Biochemist: The target is bacterial excinuclease ABC subunit C: MFYTYVLRSKKDGWLYIGWSIDLRHRLEQHNNGLVKATKYRLPMELIYYEACMSEENAIAREKQLKTGFGRAYLKRRLG

The starting minibinder is: SPNERYVVPVKKDSPSFIMRQIDFEDNLGRYFRARAAAEKAAGAGDSATLEKSNAIAKSLGKELKKLAKELQAEKEAQ

Modelled complex:
């Protein structure tokens, strides 16, 4: 399974959007301070993910969610 | 279907429930890969790989049924 996921910083509310082939391991990397983009914003909370069988679709979905339309969707979905 | 996107909202769910949902998705992915390997092996006449892939898919199918039951029960309790 391939994942597109959204983390929220409990420190400042900032959203991180990513993709992974192993979401459990990737979450551990984030919260162990091993990811530059999130290490100064820990702890990070998983608030949303999508799973599919296509790596290309997971990558494309990550890009889509990072757009203004994608962020608007996340705001509606997660409230 | 392997081409569909499975959307899982995790807001308000417990951390342990969320991790079980991820375990379910991981096992579902392994199940689909085992099914695809069995199809490919059958088309190639590779009976050894077909037998192995079918056994893996059967084992994962049992685990998926168990996990689905646990997830449904925990969701109803929340």
């Amino acid at each position: 399974m391939f994942y597109t996921y959204v983390l929220r910083s409990k420190k400042d509310g900032w959203l991180y959007i990513g993709w992974s082939i192993d979401l459990r391991h990737r979450l551990e990397q984030h919260n162990n301070g091993l990811v530059k983009a999130t290490k100064y914003r820990l702890p990070m909370e998983l608030i949303y993910y999508e799973a599919c069988m296509s790596e290309e679709n997971a990558i494309a979905r990550e890009k889509q969610l990072k757009t203004g339309f994608g962020r608007a969707y996340l705001k509606r979905r997660l409230g | 279907s392997p081409n569909e996107r499975y959307v899982v909202p995790v807001k308000k769910d417990s951390p342990s429930f969320i991790m079980r949902q991820i375990d379910f998705e991981d096992n579902l992915g392994r199940y689909f890969r085992a099914r695809a390997a069995a199809e490919k092996a059958a088309g190639a006449g590779d009976s050894a790989t077909l037998e192995k892939s079918n056994a893996i898919a059967k084992s994962l199918g049992k685990e998926l049924k168990k996990l689905a039951k646990e997830l449904q029960a925990e969701k109803e309790a929340q």

Nothing here is measured; structures and outcomes alike are computed.

Does binding rise after I22M and D26F? Binder I22 rests against target L23 and Y49, and D26 hydrogen-bonds to target Y3.

Structural biologist: No, predicted binding falls sharply, and no reliable complex emerges. Phenylalanine cannot make aspartate's side-chain hydrogen bond, a plausible cost, though either mutation could be responsible.

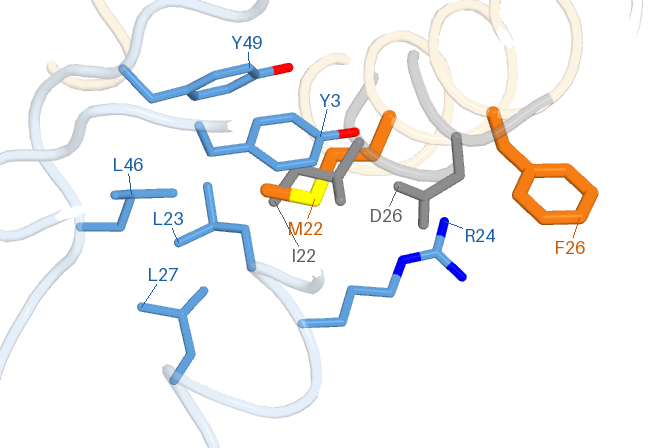
I22M and D26F near target Y3, L23 and Y49, with old side chains gray, new ones orange and target residues blue. Each close-up shows one of several predicted models, with close polar atoms joined by dashes; the text goes by what most predictions agree on, which may be fewer bonds.

Biochemist: How does K52E, at a second-helix position without lasting target contact, stack up against the parent sequence?

Structural biologist: Roughly level in predicted binding, so it is not kept. Glutamate finds no partner either, which probably explains why the charge reversal is tolerated.

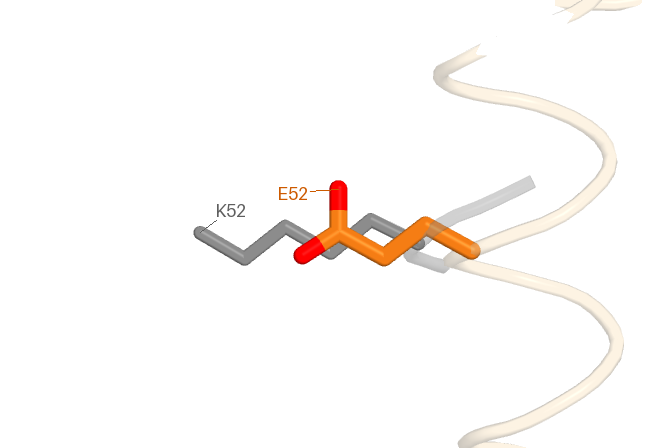
K52E, with no target residue close enough to draw.

Biochemist: Would V8L with M19E be worth keeping? Binder V8 packs against target Y49 and pairs with its backbone, while M19 touches target R24.

Structural biologist: No, modelled binding declines steeply, leaving the binder's placement uncertain. Leucine may fit poorly, or glutamate may fail to replace methionine's nonpolar packing.

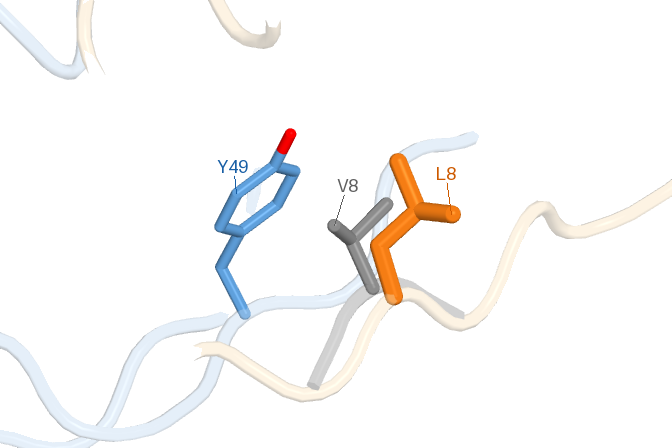
V8L beside target Y49.

Biochemist: Does binding rise after R5E and Q21I? Binder R5 forms a salt bridge with target E50, and Q21 grazes target Y49.

Structural biologist: No, it is predicted to fall. Binder I21 still grazes that tyrosine, while E5 touches target C52 and sits near E50, suggesting charge repulsion. Binder Y6 and E25 also lose their packing against target A51.

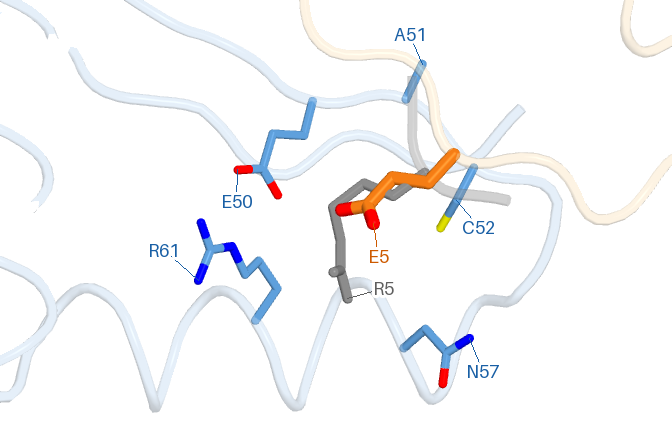
R5E near target E50, C52 and R61.

Biochemist: How does R5E with Y6Q compare with the parent sequence? Next to R5's salt bridge, binder Y6 lies against target M1 and A51, sharing a backbone hydrogen bond with the latter.

Structural biologist: Behind it in the predictions. Neither new residue holds a target contact. Repulsion and lost aromatic packing may together loosen this end of the binder's strand.

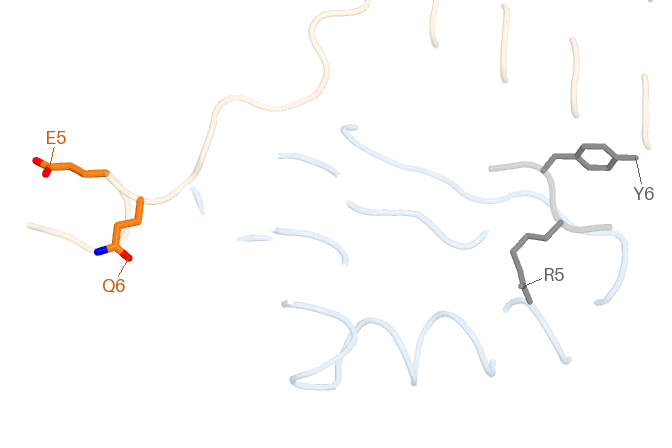
Y6Q and R5E, with the old binder overlaid on the new pose and no target residue close enough to draw.

Biochemist: Would D23T with D26L be worth adopting? Binder D23 makes a salt bridge with target R24, and D26 bonds to target Y3.

Structural biologist: No, expected binding drops heavily, with no dependable docking. Both mutants that make binder D26 hydrophobic fare badly, hinting that its polar bonding matters, though neither isolates it.

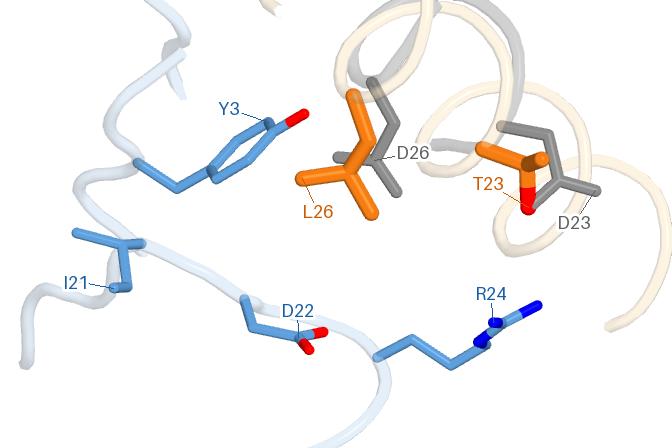
D26L and D23T near target Y3, D22 and R24.

Biochemist: Does binding rise after Y6F and V7I? Binder Y6 contacts target M1 and A51, and V7 contacts target Y48 and E50.

Structural biologist: No, predicted binding stays flat, and the parent sequence stands. These conservative mutations preserve the same contacts, so the tyrosine hydroxyl appears dispensable.

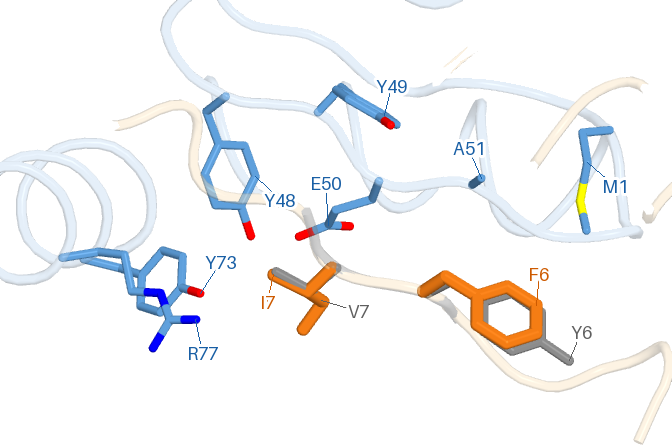
V7I and Y6F near target M1, Y48, E50 and A51.

Biochemist: How does the mutant with I22L and R35P stack up? Binder I22 touches target L23 and Y49, while R35 has no steady partner on the target.

Structural biologist: Far behind in computed binding, with no credible bound arrangement. Proline may disrupt the binder's first helix, though leucine's different branching could also spoil the packing.

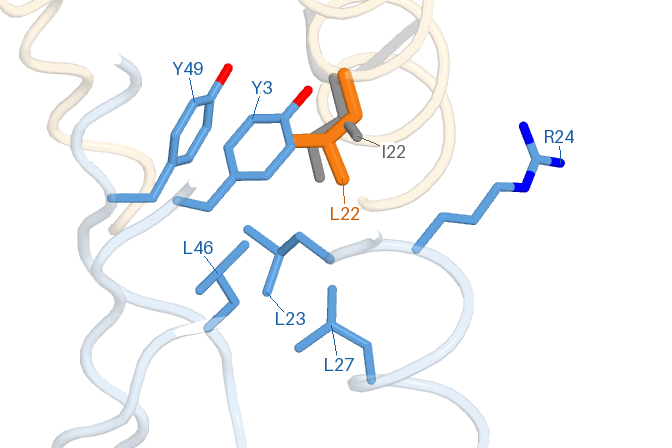
I22L near target L23, R24 and Y49.

Biochemist: Would R5N be worth keeping? It removes the arginine that pairs with target E50 and lies near positively charged target R61.

Structural biologist: Not especially; predicted binding barely changes, so arginine stays. Asparagine only brushes target A51 and C52. The salt bridge therefore seems optional, and the trouble with R5E may be its negative charge.

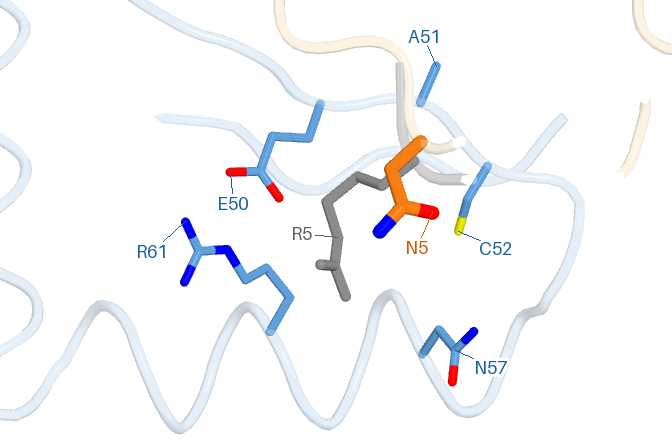
R5N near target E50, A51, C52 and R61.

Biochemist: Does binding rise after P9Q and G29E? Binder P9 leans on target R77, and G29 lightly meets target M1 and M53.

Structural biologist: No, modelled binding plunges, and the binder cannot be placed reliably. Glutamate may crowd the target methionines, or losing proline may loosen the binder's strand.

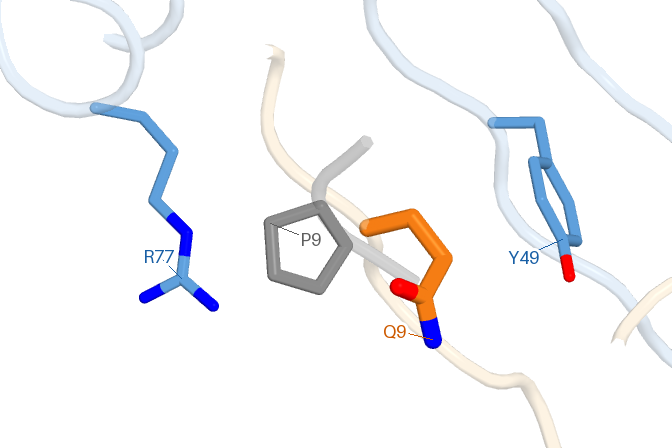
P9Q near target Y49 and R77.

Biochemist: How does Y6M with D23G compare? Binder Y6 sits against target M1 and A51, and D23 pairs with target R24.

Structural biologist: Ahead in predicted binding, so this becomes the parent sequence. Methionine preserves tyrosine's contacts. Glycine hardly reaches target R24, which now packs against binder I22 and forms a salt bridge with binder D26. That rearrangement may suit the arginine better, but neither mutation can take sole credit.

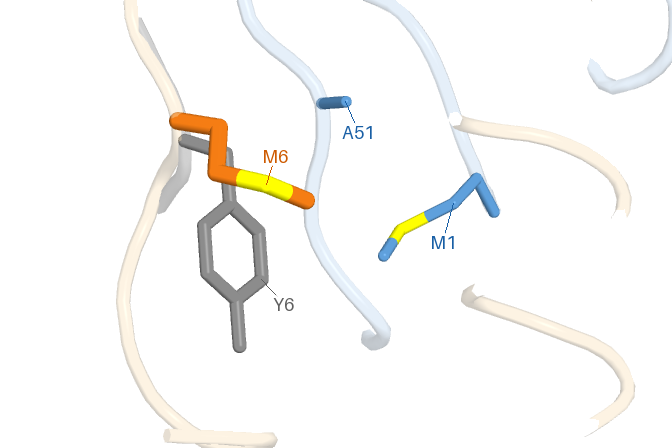
Y6M beside target M1 and A51.

Biochemist: Would E25A with G29P be worth adopting? Binder E25 contacts target Y3 and Y49, while G29 skims target M1 and M53.

Structural biologist: No, computed binding declines severely, without a trustworthy pose. Proline lacks the backbone hydrogen a helix needs and may distort it, while alanine offers less packing surface.

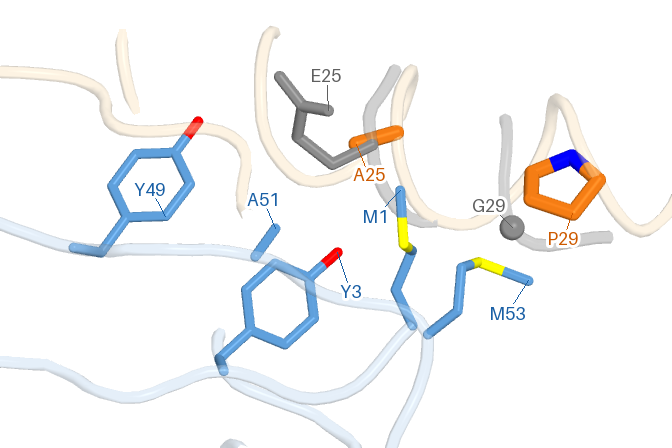
E25A and G29P near target M1, Y3, Y49 and M53.

Biochemist: Does binding rise after R5E and F32M? Binder R5 now touches target E50 and R61, and F32 touches target M1 and M53.

Structural biologist: No, it is expected to fall. The binder shifts: E5 disengages, M32 retains only target M53, and M6 loses target M1 and A51, although Q21 gains a hydrogen bond to target Y49. Repulsion from target E50 is again a suspect.

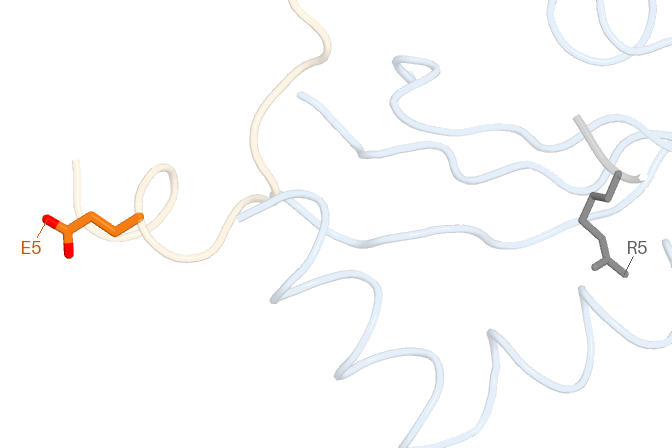
R5E, with the old binder superimposed on the new pose and no target residue close enough to draw.

Biochemist: How does V8F stack up against the parent sequence? The valine meets target Y49 through packing and backbone hydrogen bonding.

Structural biologist: Far ahead in predicted binding, and it is carried forward. Phenylalanine keeps both interactions. Target Y49 also gains a hydrogen bond from binder Q21 while losing contact with binder E25. The larger aromatic side chain probably covers the tyrosine more fully.

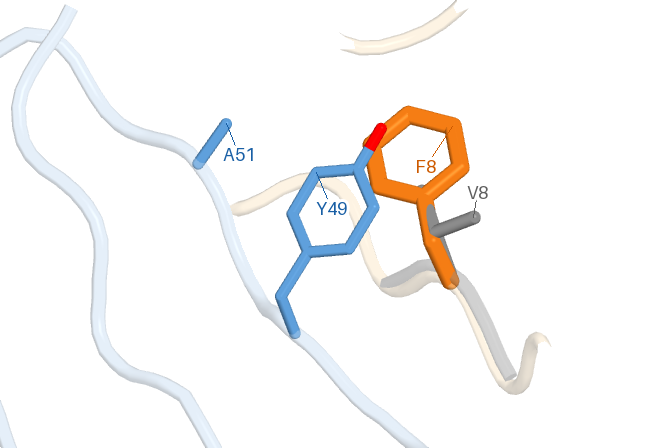
V8F beside target Y49 and A51.

Biochemist: Would M6Y with E25Y be worth keeping? Binder M6 touches target M1 and bonds to the backbone of target A51, while E25 rests on target Y3.

Structural biologist: Yes, modelled binding improves, so both join the parent sequence. Binder Y6 adds packing against target A51, and Y25 settles against target M1. Binder P9 and Q21 gain packing with target R77 and Y49, respectively. The two rings may enclose target M1 better, though their separate contributions are unknown.

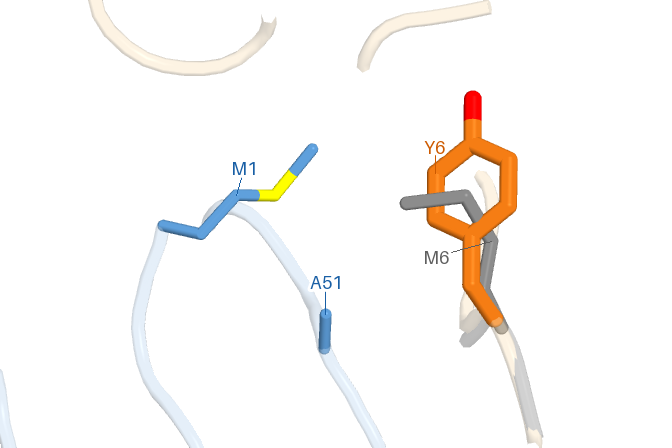
M6Y beside target M1 and A51.

Biochemist: Does binding rise after F8M and R33L? Binder F8 engages target Y49, and R33 lies against target M53.

Structural biologist: No, predicted binding falls, so neither is kept. Both replacements retain those partners, but binder K11 loses its packing and backbone bond with target I47, while Y25 gains contact with target Y3. Flexible methionine may anchor the strand less well, though R33L could contribute.

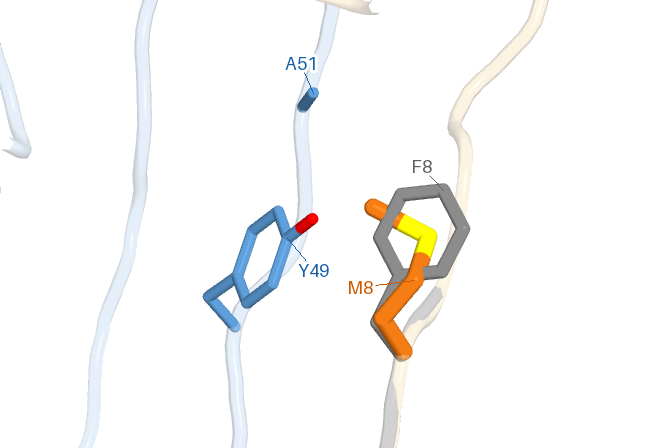
F8M beside target Y49 and A51.

Biochemist: Which design is best overall?

Structural biologist: The one carrying V8F, D23G and E25Y, with tyrosine restored at position 6. Its modelled interface is confident, and its predicted binding is far better than at the start: SPNERYVFPVKKDSPSFIMRQIGFYDNLGRYFRARAAAEKAAGAGDSATLEKSNAIAKSLGKELKKLAKELQAEKEAQ

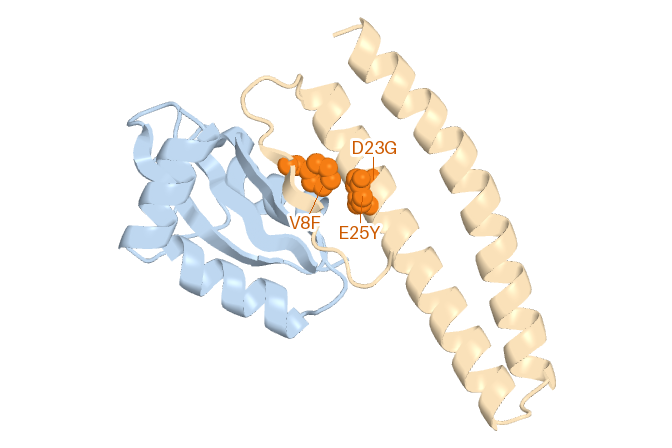
The final complex, with the target pale blue, the binder pale orange and side chains that differ from the start as orange spheres.

Biochemist: What does this target want from a binder?

Structural biologist: The predictions favor a binder strand and adjoining loop, positions 6 to 11, paired with the backbone of target I47, Y49 and A51. Phenylalanine at binder position 8, against target Y49, has the clearest support. Position 6 suits a large, mostly nonpolar side chain, and position 7 accepts valine or isoleucine.

On the binder's helix, they favor I22 against target L23 and Y49, and D26 reaching target Y3 and R24, perhaps helped by glycine at 23. Aromatic residues at binder positions 25 and 32 cover target M1, with F32 also reaching target M53.

They disfavor glutamate at binder position 5, hydrophobic replacements for D26 and prolines within the first helix, although each warning rests on mutants with paired mutations.